Minibinder design against a GreA/GreB C-terminal domain-containing protein

The target was the transcription elongation factor GreA/GreB C-terminal domain-containing protein from Candidatus Falkowbacteria.

Target sequence: MNLIEEKEKLIEQLSAILDSKEKEAKKNSKIAQNMANEAEGAMISRYDTFKEEGQYLAGGLKKRHEEIKSQIMVFNKIKNTSLKVNEKVELFSIVNVEFNDGTIEQYFICLVLSGEKVNGKTIISLNTPLGKLLLGKKEGDEFVLKIQNKVREGEIVEIK

Starting binder sequence: MSRSEPSSEEARRRIRSLKERFREIAPDASPEFREEMLAIFEQAEEGGDLLAVIAPAMRVLVRNGPRLSPEQKKAFFAMLRQQLEEEERREDF

The two are predicted to dock like this:
């Protein structure tokens, strides 16, 4: 499989993952709302806070579903971008990074599903701290990743 | 193997914590109630999404609600609320 075909496969896989996450989140949101409504009828007690608590939980699951739908909208805008062998970190770059402890990590640069692992690659969204740090860098560039009190030093060893 | 196994270890830890919390809230839970909740916890652990606990747990809570005190119901909802809020905080990367 050549590099462009590999990127096409990754994009197809990301689309499938988003669709699956949306379907699950939709189902869970609907179930939670139905349970919040049924709990009111089943418990019939003005001293019971079940309705308020159930609606809070259902609202949180609805918010999760809306967040996934927003990611799908973003992904639909970019998924047909012409693919190429990239020379810098940008949308749909594959980036190999070596950290100072000797570990090597492989990233696929996107705008959604940050943190997801697909085919040995970690998805890094450009709207995250790591994505913003890497954006525009080239092979041989170094970077310092600071998360809370931990510092990791890395080098971009390959971009494609 | 990918690094998803460290996430699986965290899911196992969080599931153990949920099981302990459940036992504290309803120590006299019927075998049927207990089995329903345990199945929910195990399914969420296998799927790697602990938000998946919330909707089915609400269904079981509604079914068993007449046998629960107001204090137990509040504690169950607090347990579920904590899962929702923890997952919302995990997206800082």
């Amino acid at each position: 499989m050549n590099l462009i075909e590999e990127k096409e496969k990754l994009i197809e896989q990301l689309s499938a993952i988003l669709d699956s996450k949306e379907k699950e989140a939709k189902k869970n949101s609907k179930i939670a709302q139905n349970m919040a409504n049924e709990a009111e009828g089943a418990m019939i007690s003005r001293y019971d806070t079940f309705k308020e608590e159930g609606q809070y939980l259902a609202g949180g699951l609805k918010k999760r579903h809306e967040e996934i739908k927003s990611q799908i909208m973003v992904f639909n805008k970019i998924k047909n971008t012409s693919l190429k062998v990239n020379e810098k970190v940008e949308l749909f770059s594959i980036v190999n990074v070596e950290f100072n402890d000797g570990t090597i990590e492989q990233y696929f640069i996107c705008l959604v599903l940050s943190g997801e692992k697909v085919n040995g690659k970690t998805i890094i969204s450009l709207n995250t701290p790591l994505g913003k740090l890497l954006l525009g860098k080239k092979e041989g560039d170094e970077f310092v990743l600071k998360i809370q009190n931990k510092v990791r030093e890395g080098e971009i060893v390959e971009i494609k | 193997m990918s690094r998803s196994e460290p996430s699986s270890e965290e899911a196992r830890r969080r599931i153990r914590s949920l099981k302990e919390r459940f036992r504290e809230i309803a120590p006299d839970a019927s075998p049927e109630f207990r089995e329903e909740m345990l199945a929910i916890f195990e399914q969420a652990e296998e799927g790697g999404d602990l938000l998946a606990v919330i909707a089915p747990a609400m269904r079981v809570l509604v079914r068993n609600g007449p046998r629960l005190s107001p204090e137990q119901k509040k504690a169950f909802f607090a347990m579920l609320r904590q899962q929702l809020e923890e997952e919302e905080r995990r997206e800082d990367f």

None of these binders was made or assayed, so all structures and effects on binding are computed predictions.

The first variant combined R3I and L51Y, and its predicted binding was stronger than that of the starting design. Binder L51, on helix 3, had rested against target R64. The tyrosine kept that contact and also reached target L61, plausibly because a broad ring can cover both a leucine and the aliphatic stem of an arginine. In the binder's N-terminal loop, R3 had made no lasting contact, whereas I3 grazed target E105 and R152. The two effects could not be separated, and both edits entered the baseline.

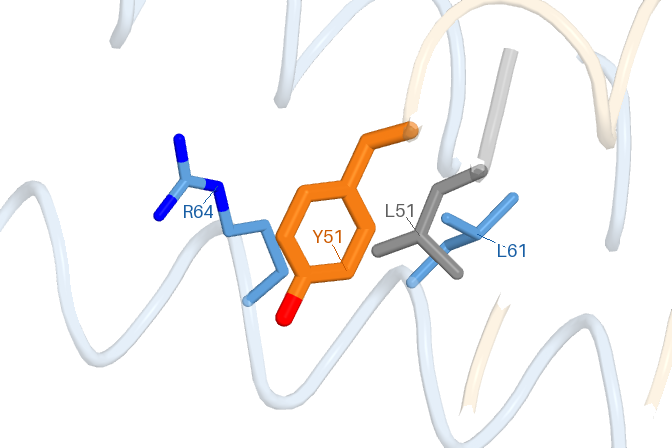
L51Y beside target L61 and R64, with the old side chain in gray, the new one in orange and target residues in blue. The close-ups each come from a single predicted structure, whose polar contacts are dashed; the text counts only contacts that most of the models share.

I54L underperformed the baseline in silico. Binder I54, on helix 3, had lain against target L57 and L61, but leucine held only L61. Since the two side chains are equally large and similarly hydrophobic, the loss probably came from shape, with a branch close to the backbone fitting this spot better. Isoleucine stayed.

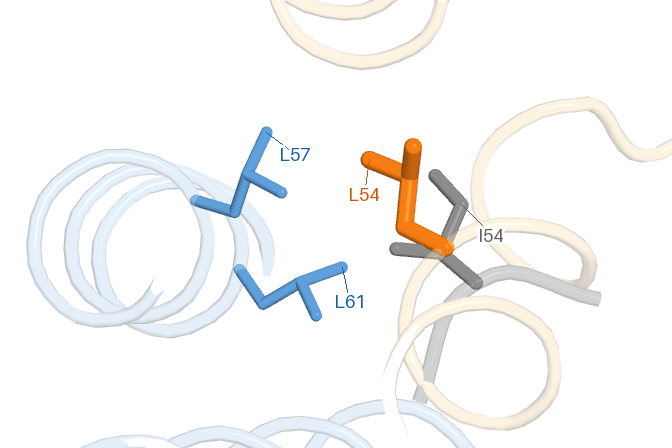
I54L with target L57 and L61.

With I3P and L84V together, the modelled interaction got weaker. Binder L84, on helix 4, had covered target Y56, L57 and G60, of which the shorter valine retained only G60. Binder P3 settled against target Q71, away from E105 and R152. The pose shifted, and binder E91 lost its salt bridge to target R64. New packing by binder E85 and D92, on target Y56 and P129 respectively, evidently did not compensate. Neither edit was kept.

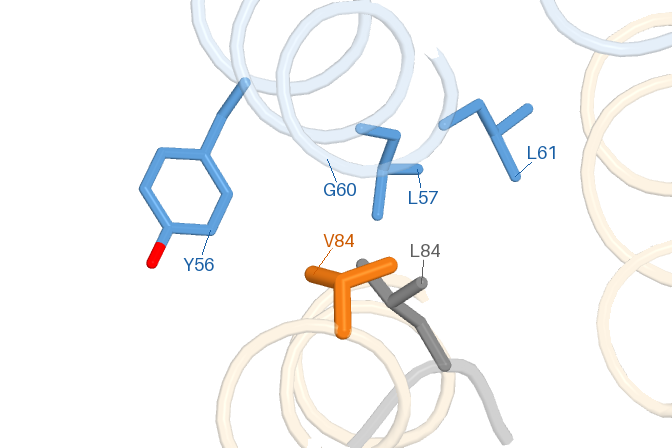
L84V with target Y56, L57, G60 and L61.

D92P, on its own, was expected to enhance affinity. The aspartate in the binder's C-terminal loop had had no consistent partner, while proline sat against target S114. Proline restricts the backbone and carries no charge, so it may have steadied the tail against the target. The gain came despite the loss of the salt bridge from binder E91 to target R64. This variant became the baseline.

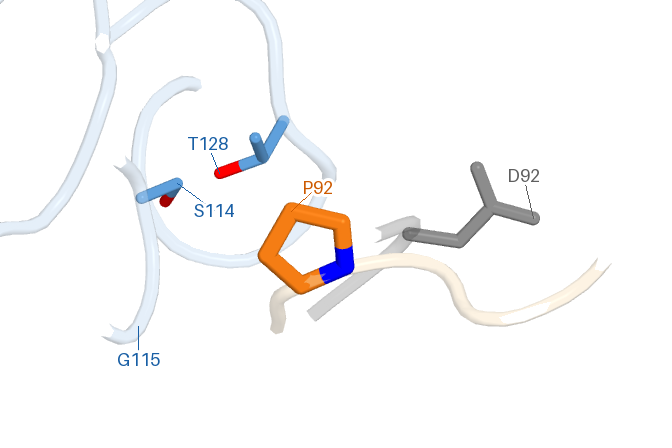
D92P with target S114, G115 and T128.

Pairing I3Y with E85M made the binder far less likely to bind, by the model. In the baseline that now carried P92, binder I3 nestled among target E105, Y107, L130 and L145, with a backbone hydrogen bond to K117. Tyrosine held none of these, perhaps because its long, polar-tipped ring did not fit there. On binder helix 4, methionine could not replace the hydrogen bond from E85 to target Y56 and only brushed the ring. Binder A55 also lost touch with target A32. With several sites disturbed, the cost could not be assigned to one edit, and both were dropped.

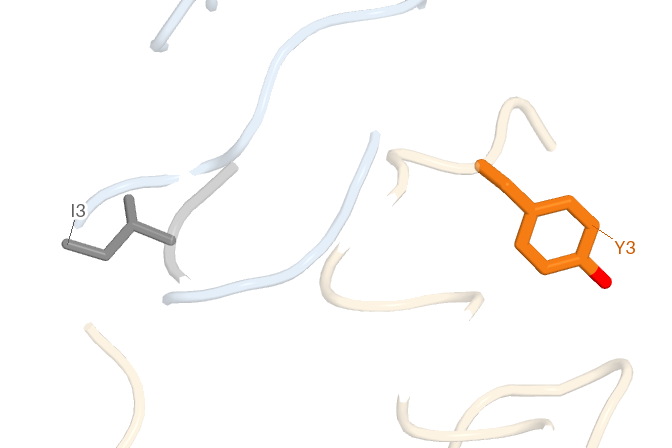
I3Y, with the old binder laid onto the new pose and no target residue close enough to be drawn.

I3F with E85R gave weaker predicted binding. Binder F3 lay against target L145 and I147 but gave up the isoleucine's contacts with E105, Y107, L130 and K117. Binder R85 skimmed target Y56 without the glutamate's hydrogen bond, and binder R59 slipped off target I31. As in the preceding variant, an aromatic ring at position 3 was coupled with the loss of the acid at 85, so either could have been responsible. The baseline was unchanged.

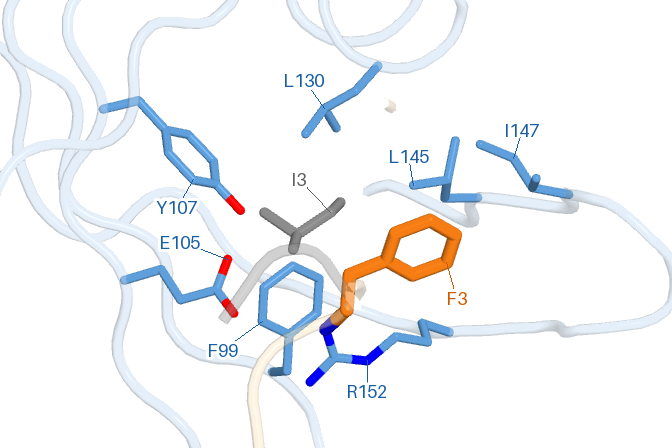
I3F with target F99, E105, Y107, L130, L145, I147 and R152.

A variant carrying S4L, P56F, M58F and E88L outperformed the baseline in silico. In the binder's N-terminal loop, L4 preserved the serine's backbone hydrogen bond to target E105 and added packing against Y107 and L130. On helix 3, P56 had only grazed target N28, whereas F56 rested on I31, and removing a proline may also have favored the helix. Binder F58 kept the methionine's contacts with target A32, M35, G54 and L57 and extended to A36. Alanine and glycine leave shallow hollows on a helix surface that a ring can fill. On helix 4, L88 turned the glutamate's marginal contact into packing along target G60, K63 and R64.

Elsewhere, binder S7 gained hydrogen bonds to the backbone of target G115 and binder I3 reached target R152, while binder I54 lost its packing on target L57 and L61, and binder A55 its packing on target A32. Greater nonpolar coverage was a reasonable explanation for the net gain, though no single edit could be credited. All four passed into the baseline.

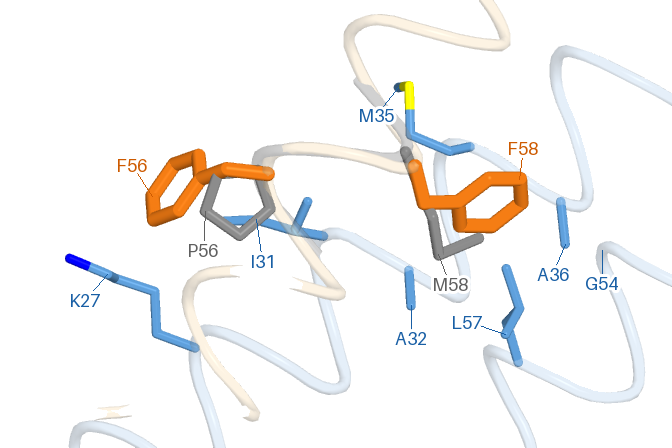
M58F and P56F with target K27, I31, A32, M35, A36, G54 and L57.

M1Q and L84K were together expected to reduce affinity sharply. Binder M1 had barely reached target T103, so its loss of contact seemed minor. Binder K84, however, abandoned the leucine's whole patch on target Y56, L57 and G60, where a charged amine would be poorly accommodated. The pose moved, and although new hydrogen bonds formed to target E116 and N28, binder S2 and I3 lost theirs to target E105. The lysine was the likelier cause, consistent with the earlier shift in the variant containing L84V. Both edits were discarded.

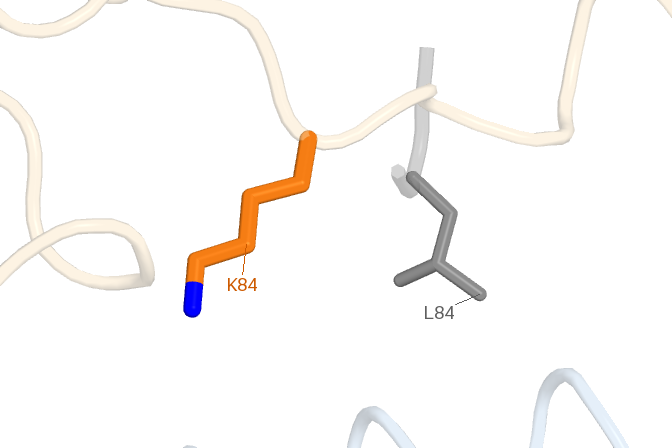
L84K, with the old binder laid onto the new pose and no target residue near enough to show.

E20A with E85D left predicted binding about the same. Binder position 20, on helix 1, made no sustained target contact with either side chain. Binder D85 reproduced the glutamate's hydrogen bond and packing with target Y56, suggesting that the carboxylate mattered more than its reach. The baseline retained both glutamates.

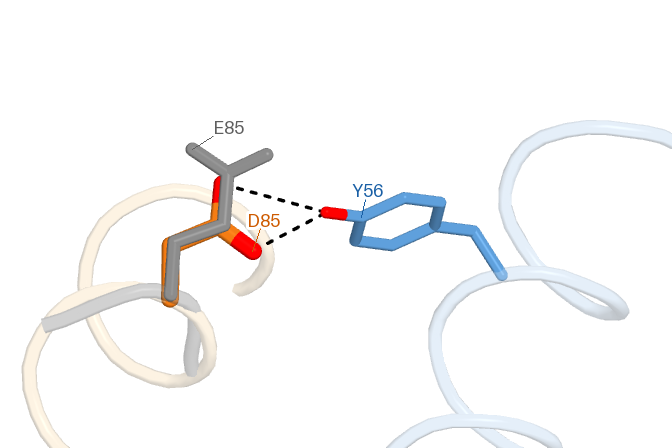
E85D with target Y56.

The modelled interaction weakened when S7R, A52K, L61M and R63T were introduced. Binder R7, on helix 1, kept the backbone-to-backbone hydrogen bond with target G115 but exchanged the serine's side-chain hydrogen bond for simple packing. On helix 3, T63 lost the arginine's salt bridge to target E38, K52 grazed target N28 just as alanine had, and M61 pressed more closely on target F50. Binder K73 and P92 came away from target F50 and S114, respectively. The lost polar contacts may have outweighed the added packing, and the set was not adopted.

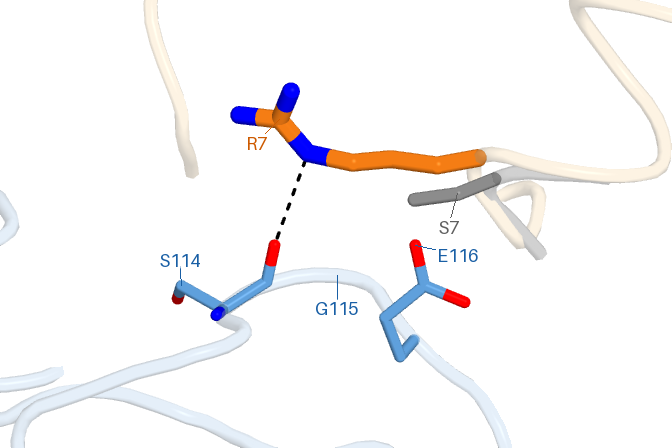
S7R with target S114, G115 and E116.

S2N made no appreciable difference in silico. Binder S2 had donated a hydrogen bond to target E105, while asparagine only brushed E105 and K117. That bond, near the end of the chain and probably exposed to water, appeared dispensable. The baseline kept serine.

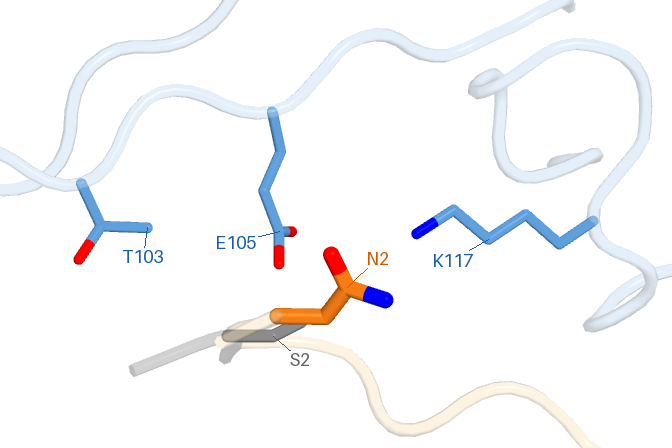
S2N with target T103, E105 and K117.

By the model, the M1S variant was about as likely to bind as the baseline, which stayed in place. Either side chain at the binder's first position made only glancing contact with target T103. This tolerance supported the reading that L84K had caused the earlier drop alongside M1Q.

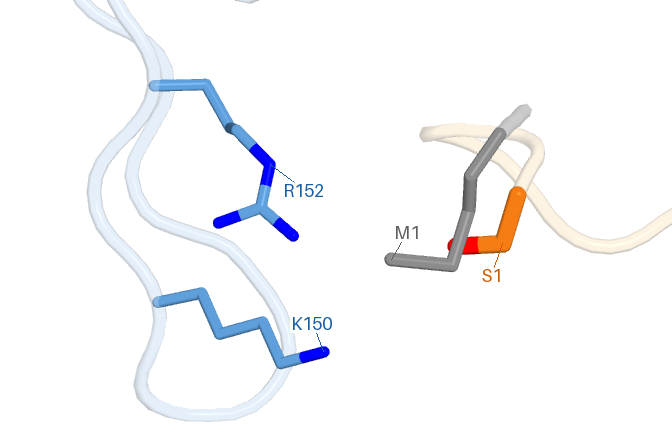
M1S with target K150 and R152.

Predicted binding was much weaker for the combination of A55Y, R59L, R63I and L88D. On binder helix 3, Y55 kept target N28 and I31 and added L61, but its bulk may have crowded the site, as neighboring binder F56 lost target I31. Binder L59 held target M35 without I31, and I63 forfeited the salt bridge to target E38. Binder D88 traded packing along target G60, K63 and R64 for a salt bridge to K63, and exposed ion pairs often return little. Hydrogen bonds from binder S7 and E85 also disappeared. The damage was too widespread to trace to one edit, and none was retained.

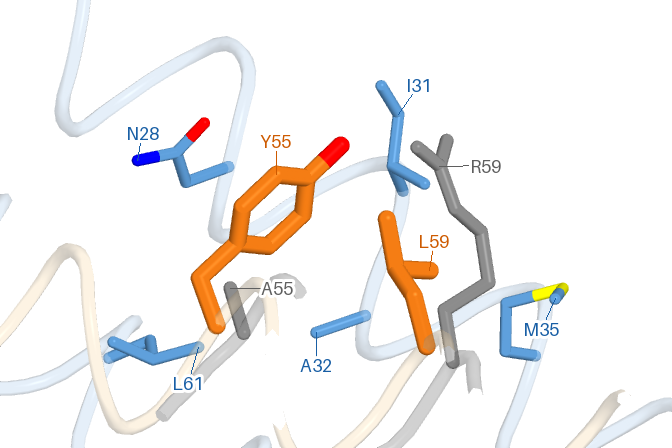
A55Y and R59L with target N28, I31, A32, M35 and L61.

P6T and F93I had little effect on expected affinity and were not carried forward. Binder T6 lay on target K117 as proline had. At the binder's C-terminus, I93 lost the ring's contacts with target T122 and I124 but kept G115 and the backbone hydrogen bond to T128. The tail therefore seemed not to depend on an aromatic side chain.

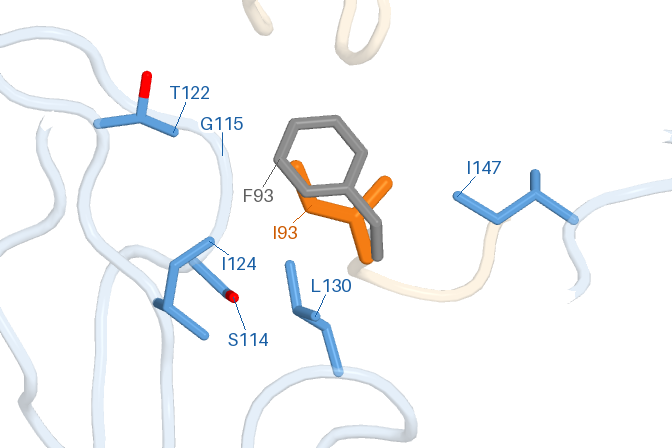
F93I with target S114, G115, T122, I124, L130 and I147.

The variant with Y51E and L61V underperformed in silico. Binder E51 still touched target L61 and R64 and even formed a salt bridge with R64, as did binder E87. However, binder R90 came close to that same positive charge, and binder L88 lost target G60. Binder V61, like the leucine before it, hardly met target F50. Charge pairing may have been a poor substitute for the tyrosine ring, although the valine's share was unresolved. Both edits were set aside.

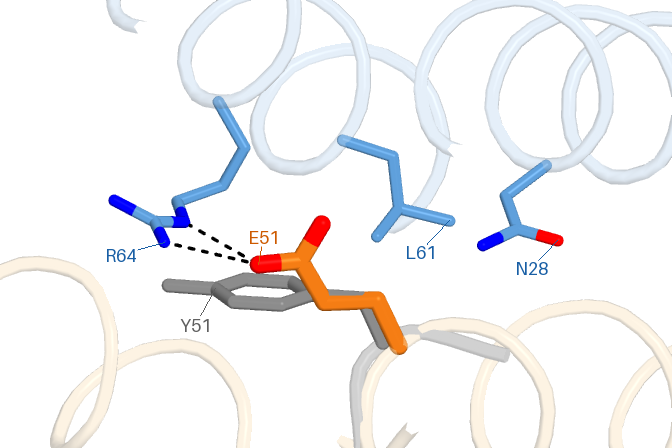
Y51E with target N28, L61 and R64.

With V53A and P70D, the modelled interaction was essentially unchanged. Binder position 53, on helix 3, had no regular target partner before or after. On helix 4, D70 met target Y47, where proline had made no stable contact. Binder F56 gained target K27 and binder L84 lost target Y56, so small changes may have offset one another. The baseline stood.

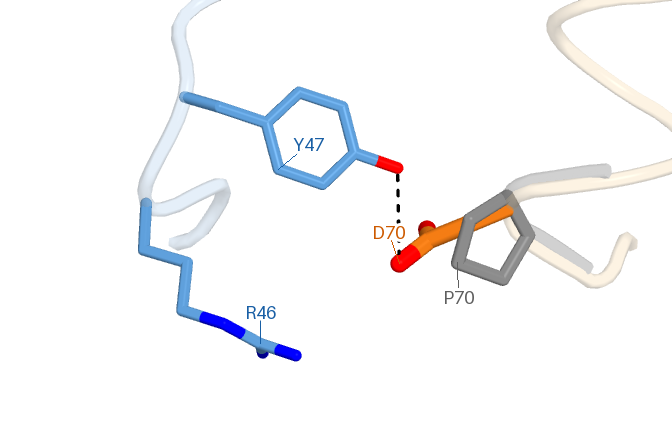
P70D with target R46 and Y47.

R59K neither raised nor lowered expected affinity noticeably. Lysine on binder helix 3 lay across target I31 and M35 just as arginine had, implying that the long aliphatic stem they share supplied the contact. Arginine remained.

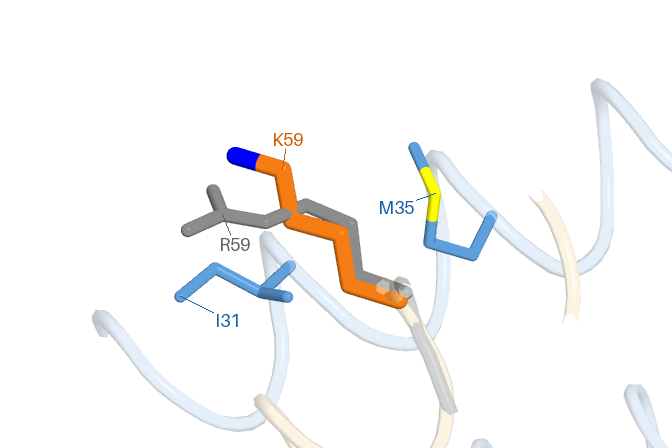
R59K with target I31 and M35.

I54V performed on a par with the baseline in silico and was not adopted. By then binder I54 only skirted target L57, and valine lightly touched L57 and L61, while binder L84 lost target Y56. Valine shares isoleucine's branching, which fitted the shape argument from I54L, but the position was also less engaged in this baseline.

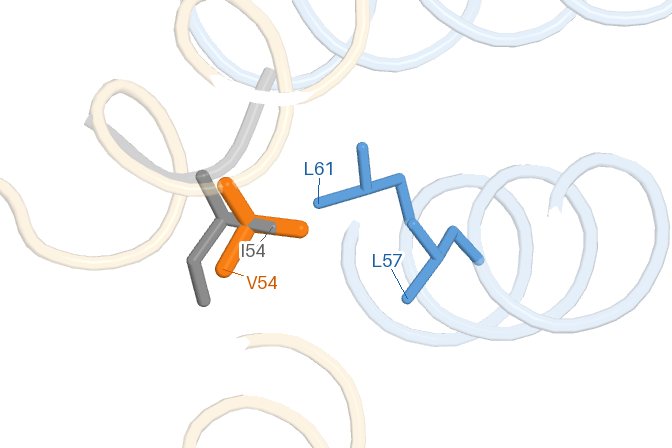
I54V with target L57 and L61.

The best design overall carried R3I, S4L, L51Y, P56F, M58F, E88L and D92P. Its predicted binding was far stronger than that of the start, and its interface was modelled with confidence.

Final binder sequence: MSILEPSSEEARRRIRSLKERFREIAPDASPEFREEMLAIFEQAEEGGDLYAVIAFAFRVLVRNGPRLSPEQKKAFFAMLRQQLEEELRREPF

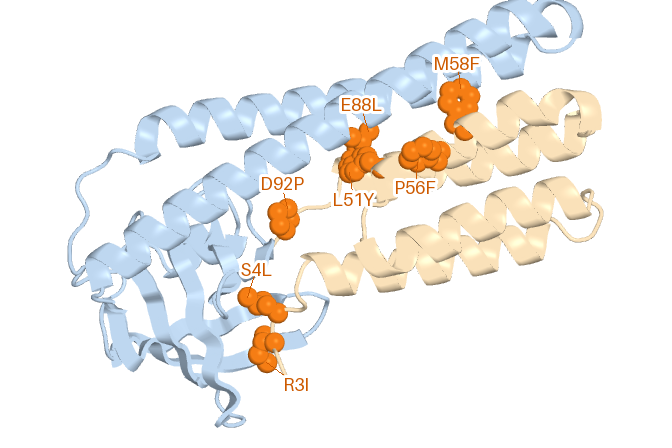
The whole final complex, with the target in pale blue, the binder in pale orange and side chains that differ from the start as orange spheres.

Taken together, the predictions favored nonpolar coverage of the target's helical face by binder helices 3 and 4. Binder F56 and F58 covered the stretch from target I31 to A36, with a small residue at 55 and a long-stemmed one at 59. Binder F77, L80, L84 and L88 ran from target F50 to R64, and Y51 covered target L61 and R64. Around this core, the favored designs had an acid at binder 85 for target Y56 and arginines at 63 and 81 for target E38 and E53, although F77, L80 and R81 were never varied. Both binder tails contributed contacts: aliphatic I3 and L4 near target E105, a hydroxyl at 7 for the backbone of target G115, and P92 against target S114, the only gain isolated by a single edit.

The predictions disfavored leucine at binder 54, as well as variants with a shorter or charged residue at 84, an acid at 51 or 88, a ring or proline at 3, a bulky residue at 55, or the loss of S7, R63 or the acid at 85. Apart from I54L, those warnings came from combined edits and were less certain. Binder positions 1, 2, 6, 20, 53, 70 and 93 tolerated the substitutions in the neutral variants and appeared to offer the most freedom.